The binder covered a patch of the Commensalibacter UPF0102 protein COMX_03425 where a helix lies beside a strand and neighbouring loops. Hydrophobic side chains made up the middle of the patch, with lysines toward one end and glutamates toward the other.

Target sequence: MKNSNQKLGMFAYHKGLSAENIVANYLIKQQWNILHKRFHNPYGEIDLIAKKENLLLFVEVKARKKMNDALAAISLHQQKRLLKAASYYLEYHYPEIENVRFDLIAIDQLGQIEHFENIILTEN

The starting design was a 66-residue minibinder: MSLSFKPSKYPKAREEFQKMSRAERRELIKAIKKLAREQGDEAKVILLLIPVFDLDDEDIDALFED

Predicted complex (target, then binder):
């Protein structure tokens, strides 16, 4: 019998489940409360929005065939649109939240996850 | 403090910002970003700036400059 995680990944691919749903389940196991999937407003799109305690998380999901790619950078243009969409979401829903963060989560066809934290507005 | 981030709540601040030249806007945004970074609150403050001043894409470029 195939591993249940591997079988679920193959099943989700054939049934058309989005990478966002698989990543949302990953975050739920990490104790996040999922607030939105595929959020849209006039300023842009956010793949997942989640919250844990006093931290609001905005997530970009990237589907990959292989995980060997160099860090899958979000283009500057996409980063600006994500930032703008998130700013108005925060304004309407959580204006008093203490902390916010932007993460990238990559997932391949086998359901393997690589999670990159704090990918926007970080100083290096 | 409870902040409403609806754009209509800050019309005078937005109006004054919109009267500034691009250079003045860029310097103000960078100054606020630096202060927020020193206070450990950069991400939240930057997200607040966008709707308060109704930043356009060119204003937002300043957020990604060092």
């Amino acid at each position: 019998m195939k591993n249940s995680n591997q079988k679920l990944g193959m099943f989700a691919y054939h049934k058309g489940l989005s990478a966002e749903n698989i990543v949302a389940n990953y975050l739920i196991k990490q104790q996040w409360n999922i607030l939105h999937k595929r959020f849209h407003n006039p300023y842009g799109e956010i793949d997942l929005i989640a919250k844990k305690e006093n931290l609001l998380l905005f997530v970009e999901v990237k589907a990959r065939k292989k995980m060997n790619d160099a860090l899958a950078a979000i283009s500057l243009h996409q980063q600006k649109r994500l930032l703008k969409a998130a700013s108005y979401y925060l304004e309407y829903h959580y204006p008093e939240i203490e902390n916010v963060r932007f993460d990238l989560i990559a997932i391949d066809q086998l359901g393997q996850i690589e999670h990159f934290e704090n990918i926007i507005l970080t100083e290096n | 403090m409870s902040l409403s981030f609806k754009p209509s709540k800050y019309p005078k601040a937005r109006e004054e910002f919109q009267k500034m030249s691009r250079a003045e806007r860029r310097e103000l945004i960078k100054a606020i970003k630096k202060l927020a970074r020193e206070q450990g609150d950069e991400a939240k403050v930057i997200l607040l700036l966008i709707p308060v001043f109704d930043l356009d894409d060119e204003d937002i470029d300043a957020l990604f400059e060092d």

Every structure and binding outcome here was predicted by computer, and none was measured.

At the start, the binder's third helix laid L47 against target L83, A86, S87, L90, V100 and F102, with its own I46, I50 and P51 packing nearby. The fourth helix set F64 against target L76, Q79, K80, L83 and I120, while binder D57 and D61 formed salt bridges with target K84 and K80, respectively. Each candidate was made by swapping binder residues in the incumbent, the best design up to that point.

The first candidate combined S2->D, L3->M and D61->I, and its predicted affinity was lower. Binder S2 and L3, in the N-terminal loop, had made no steady contact, whereas D61 had paired with target K80. Isoleucine cannot make that salt bridge, a plausible cost, but the candidate could not be placed reliably enough to read its contacts.

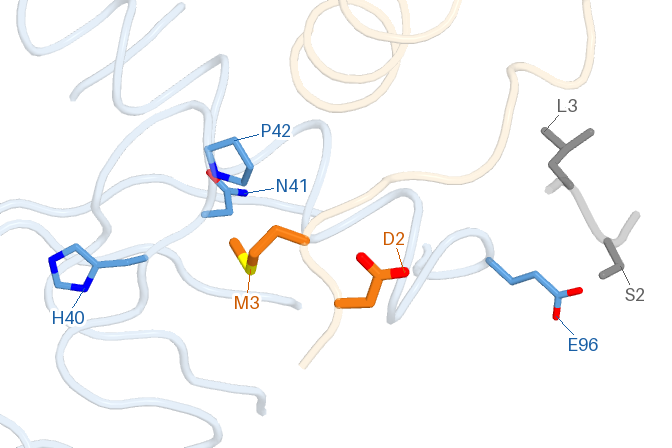
L3->M and S2->D laid onto the earlier pose, with old side chains gray, new ones orange, and target H40, N41, P42 and E96 blue. The close-ups each come from a single predicted structure, whose polar contacts are dashed; the discussion ignores those that don't recur across predictions.

With S4->H and I60->M, computed binding went up. Neither residue at loop position 4 held a contact. In the fourth helix, methionine kept isoleucine's packing against target K80 and K84 and also reached L83, while the backbone of binder L55 and D57 gained hydrogen bonds to those lysines. The longer, more flexible side chain may have seated the helix better, although the swaps were not tested separately. This candidate became the incumbent.

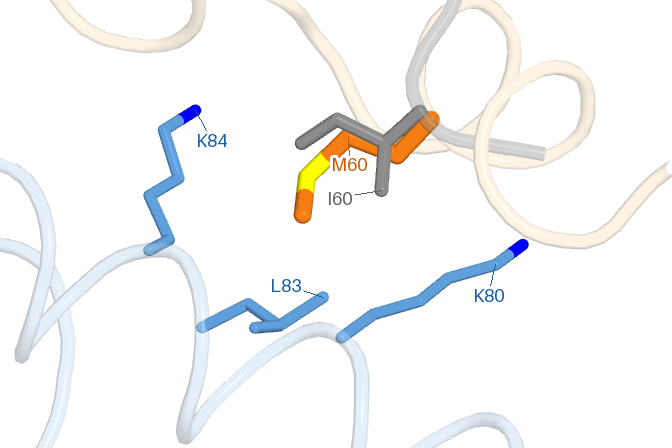
I60->M beside target K80, L83 and K84.

I46->Y, in the third helix, gave a lower predicted affinity. Isoleucine had packed against target L121, whereas tyrosine only grazed L121 and L83, and binder K44 lost its hydrogen bond to the backbone of target I97. The bulky, polar-tipped ring probably fitted this spot less well than a compact aliphatic group.

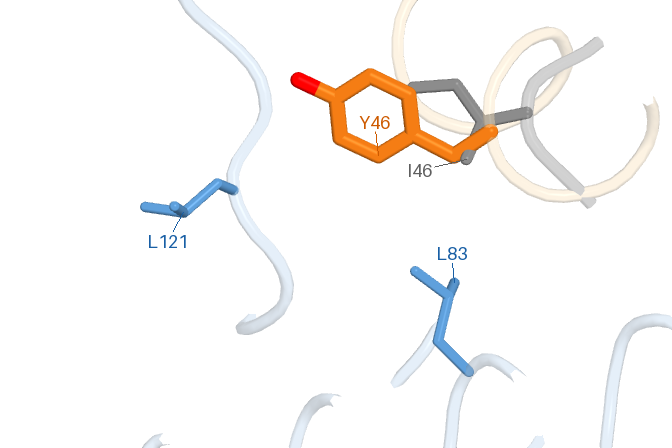
I46->Y with target L83 and L121.

Together, K44->S, I50->F and D54->Y left computed binding about level. The binder shifted, and S44 hydrogen-bonded to the backbone of target V100 in place of I97. F50 gave up most of isoleucine's packing on the target helix, and loop residue 54 lost its hydrogen bond to target Y88. New contacts from binder residues 41 to 43 may have compensated. A tie left the incumbent in place.

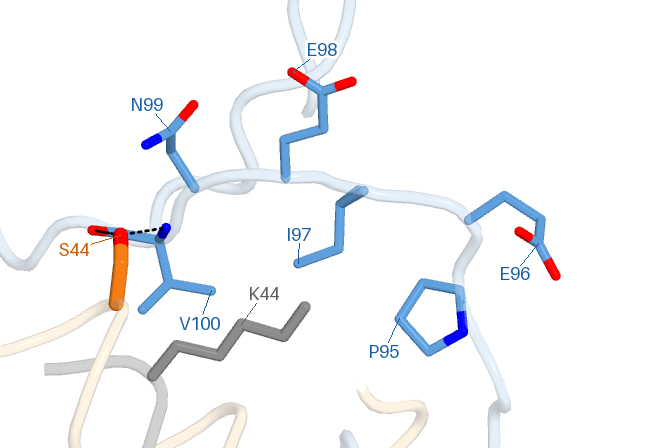
K44->S alongside target residues P95 through V100.

Predicted affinity was also little changed by K6->R, K44->R and I50->V. Loop residue 6 lost a salt bridge to target E96, and R44 leaned on target E98 instead of bonding to I97. The smaller valine retained target S87 but no longer reached L83 or K84. A new hydrogen bond from the backbone of binder L47 to target S87 perhaps offset these losses.

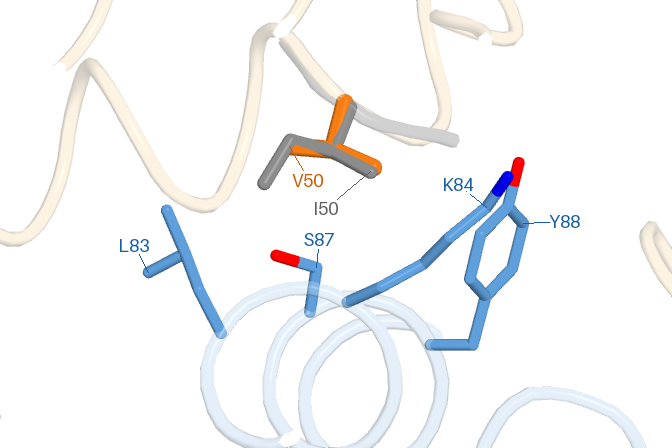
I50->V facing target L83, K84, S87 and Y88.

The single swap A43->M sent computed binding up. From the third helix, alanine had only brushed target V100 and L121, but methionine packed against target L83, F102, I120 and L121. It apparently filled a hydrophobic hollow that a methyl group could not, outweighing the loss of binder K44's hydrogen bond to target I97. M43 joined H4 and M60 in the incumbent.

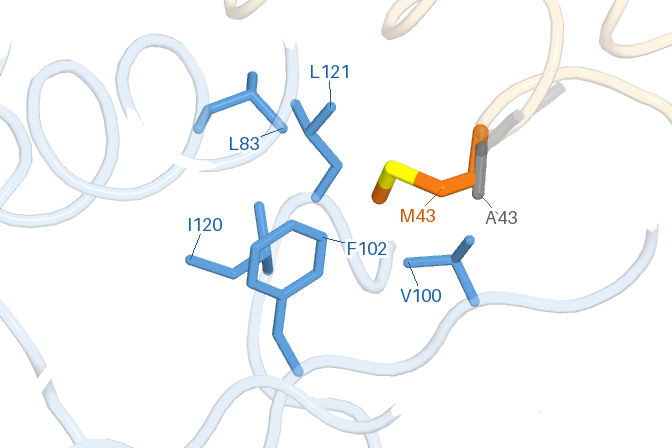
A43->M among target L83, V100, F102, I120 and L121.

For P7->L with F64->D, predicted affinity was far lower. The phenylalanine had spanned target L76, Q79, K80, L83 and L121, and aspartate kept only L76. Binder M43 and I46 also let go of target L121, and loop residue 7 loosened its contact with target E91. Putting a short, charged group on a greasy surface was the likelier cause, though it was not isolated.

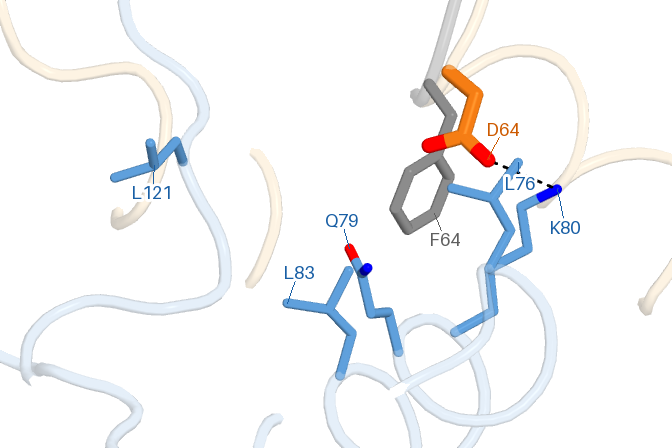
F64->D with target L76, Q79, K80, L83 and L121.

The next candidate carried L63->W and F64->N in the fourth helix, and computed binding went down steeply. Asparagine scarcely reached target K80, and tryptophan found no lasting contact where leucine had skimmed target L121. Since asparagine is neutral, the two candidates together suggested that losing the ring's packing mattered more than adding a charge.

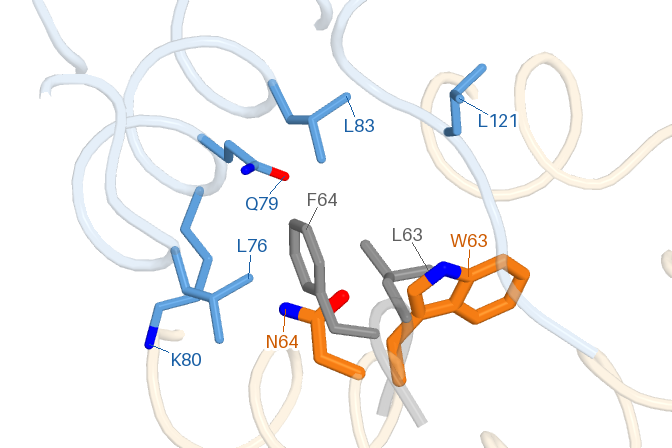
F64->N and L63->W near target L76, Q79, K80, L83 and L121.

P7->A, L28->K and E38->K gave a higher predicted affinity. Positions 28 and 38, in the second helix, had no steady contact before or after. Proline had packed against target E91, whereas A7 hydrogen-bonded to it through the binder backbone. Nearby, binder H4 bonded to target E96, and F5 packed against target L90 and made a backbone-to-backbone hydrogen bond with P95. Removing proline frees an amide hydrogen and relaxes the chain, which may have let the loop settle, though the lysines could also have helped. All three swaps passed into the incumbent.

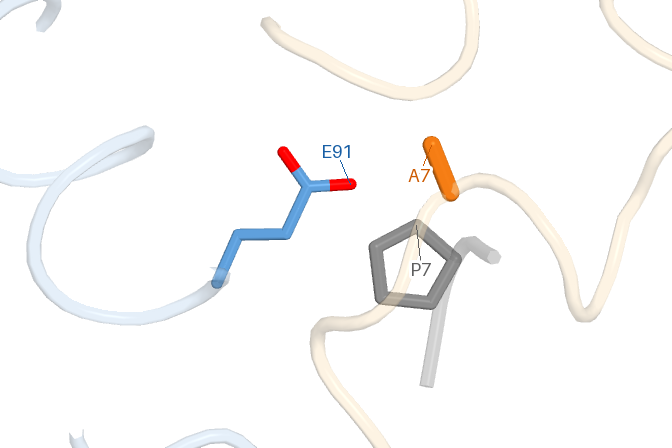
P7->A next to target E91.

Computed binding hardly moved with L48->M. This third-helix position had no steady contact as either residue, and the small rearrangements elsewhere seemed to balance out.

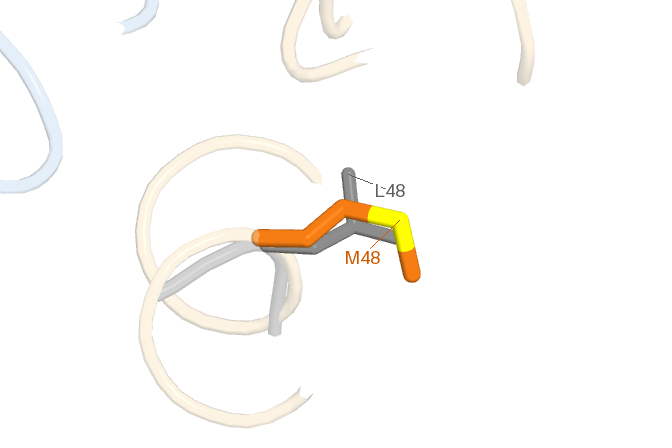
L48->M, with no target residue close enough to draw.

When M43->G was paired with M60->I, predicted affinity was much lower. Glycine abandoned the packing against target L83, F102, I120 and L121, leaving a faint touch on V100, and the binder's N-terminal loop lost contacts too. I60 still lay against target K80 and K84. The emptied hollow and glycine's poor helix propensity offered the simplest explanation, although reversing the earlier swap at 60 may have contributed.

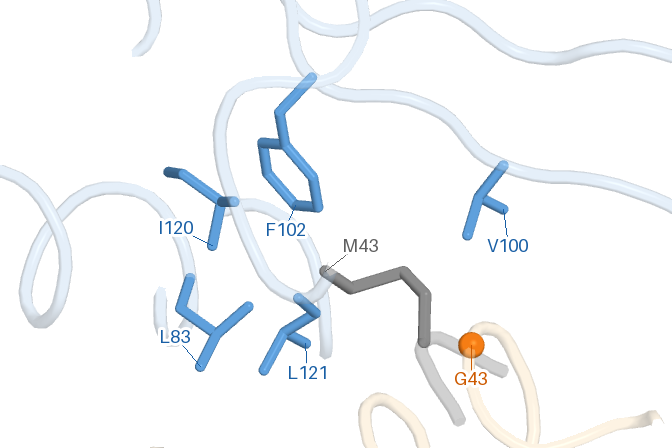
M43->G among target L83, V100, F102, I120 and L121.

A candidate with K28->H, K44->R and E58->I roughly matched the incumbent in computed binding. Arginine kept the hydrogen bond to the backbone of target E98 and added one to I97, while binder positions 28 and 58 stayed clear of the interface. Lost packing elsewhere, including binder M43 against target L83, may have cancelled any gain.

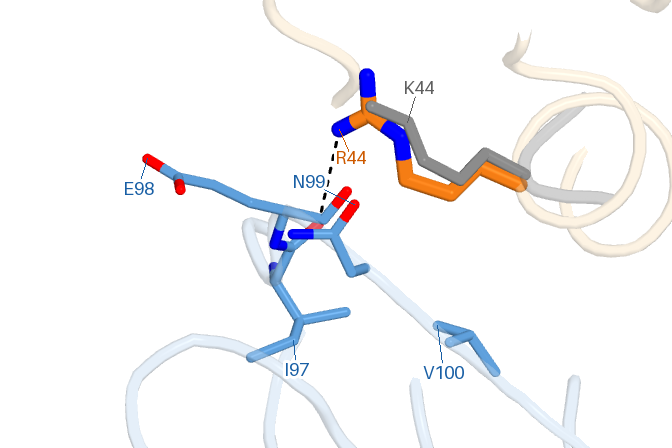
K44->R beside target I97, E98, N99 and V100.

Q18->L left predicted affinity essentially unchanged. That fitted a first-helix position where neither glutamine nor leucine engaged the target.

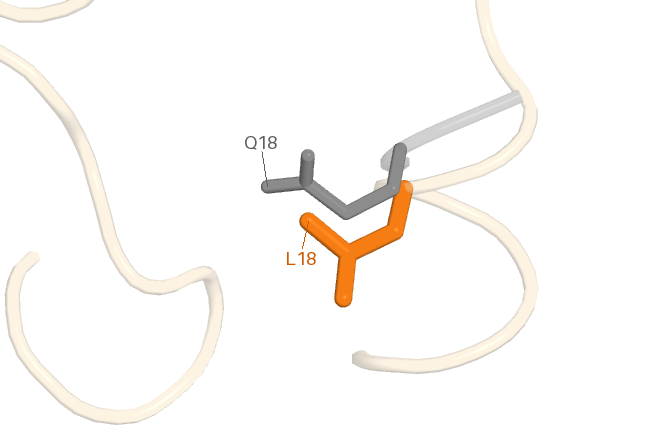
Q18->L, with no target residue within drawing range.

After D41->I and L48->M, computed binding stayed about where it was. Neither third-helix position held the target before or after. The binder's N-terminal loop lost hydrogen bonds to target P95 and E96, while binder K44 and L47 gained others, apparently an even trade.

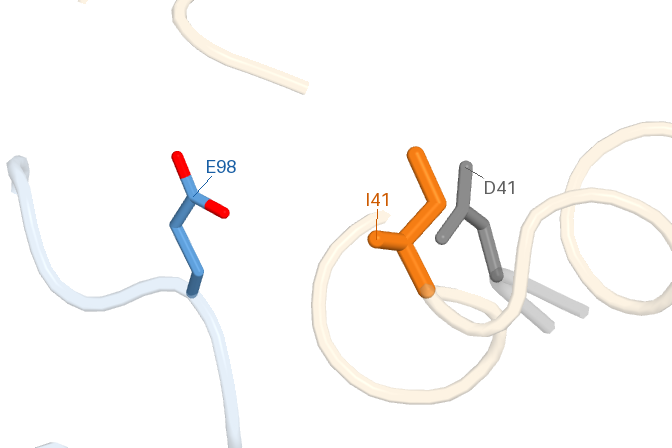
D41->I near target E98.

Swapping I50->D and P51->S in the third helix drove computed binding far down. Aspartate made a salt bridge with target K84 and a hydrogen bond with S87, but lost isoleucine's contact with L83. Serine gave up proline's packing against target Y88. The new polar bonds probably could not repay the lost hydrophobic contact and the cost of stripping water from a carboxylate, though either swap could have dominated.

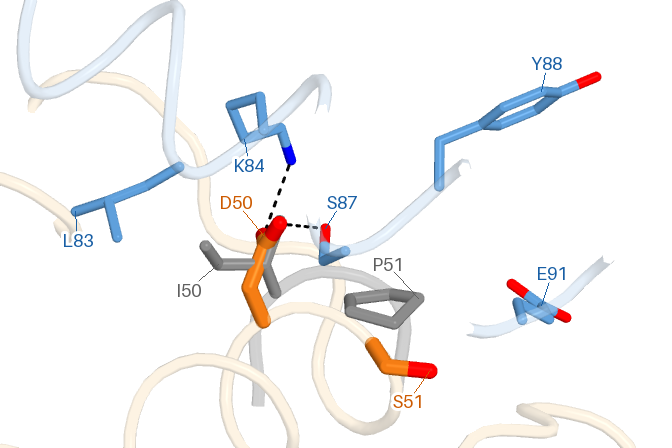
I50->D and P51->S facing target L83, K84, S87, Y88 and E91.

The combination A23->E, L35->E and L48->M made no clear difference to predicted affinity. The two second-helix positions and position 48 all remained out of steady contact, and some extra packing elsewhere brought no evident benefit.

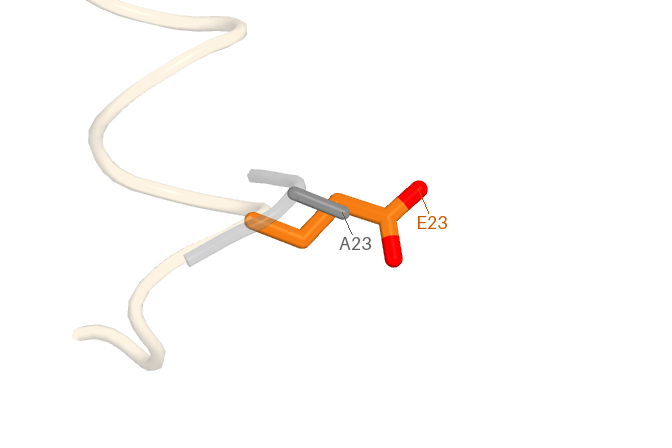
A23->E, with no target residue near enough to show.

With F5->Q alone, predicted affinity was lower. Phenylalanine had rested on target L90, P95 and I97, with its backbone bonded to P95, and glutamine kept none of this. Binder H4 and A7 lost their hydrogen bonds as well, suggesting that the ring had anchored the surrounding loop.

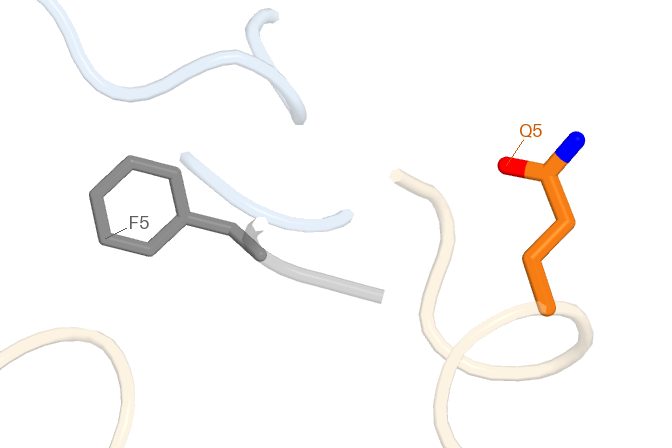
F5->Q, with the old binder laid onto the new pose and no target residue close enough to draw.

E58->I, on its own, took computed binding down sharply. Neither residue at this fourth-helix position made a steady contact, yet the binder shifted and its N-terminal loop lost contacts with target E91, P95 and E96. The local contacts did not explain this, and the same swap had been tolerated alongside K28->H and K44->R.

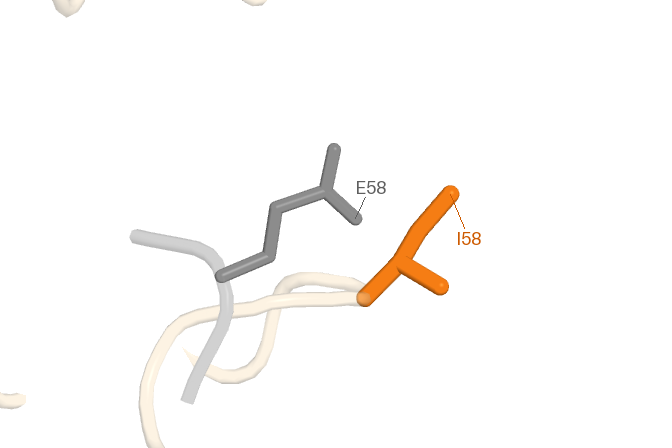
E58->I, with the old binder superposed on the new pose and no target residue in range.

Computed binding went down for F5->S, A7->L and D61->E. Glutamate preserved the salt bridge to target K80, but S5 and L7 both came away from the target, giving up the ring's packing and the backbone bonds to target P95 and E91. Given the result for F5->Q, the loop swaps were the more likely cause.

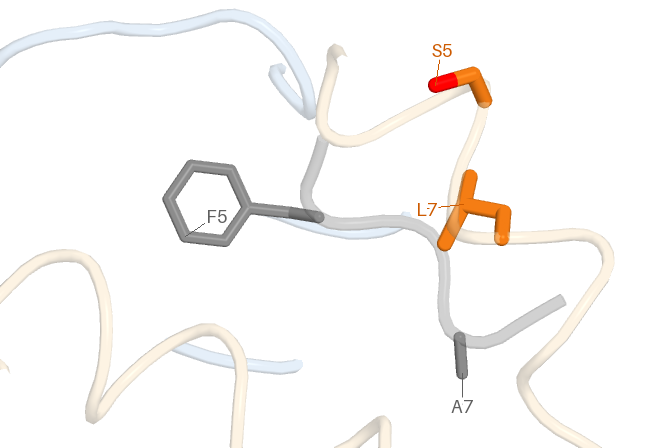
F5->S and A7->L, with the old binder laid onto the new pose and no target residue near enough to show.

The best design overall was the ninth candidate, carrying S4->H, P7->A, L28->K, E38->K, A43->M and I60->M. Its predicted affinity was far higher than that of the start, and its interface was modelled with confidence.

Final sequence: MSLHFKASKYPKAREEFQKMSRAERREKIKAIKKLARKQGDEMKVILLLIPVFDLDDEDMDALFED

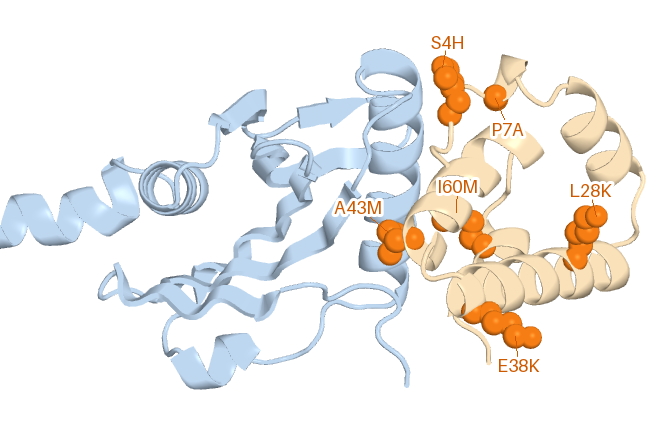
The whole final complex, with the target pale blue, the binder pale orange and side chains that differ from the start as orange spheres.

The predictions favored a continuous hydrophobic face over target L83, F102 and L121. On the binder, that meant a long, flexible methionine at 43, a compact aliphatic residue at 46 and an aromatic ring at 64, supported by I50, P51, M60 and the central L47, which was never varied. At one edge, binder D57 and D61 supplied acidic partners for target K80. At the other, the preferred loop had phenylalanine at 5 against target L90, P95 and I97, and alanine at 7 with its backbone bonded to target E91. Binder positions 18, 44 and 48 tolerated the swaps tried. The predictions argued against polar residues at 5 or 64, glycine at 43, tyrosine at 46 and a polar pair at 50 and 51, even when that pair offered new salt bridges in exchange for the lost packing.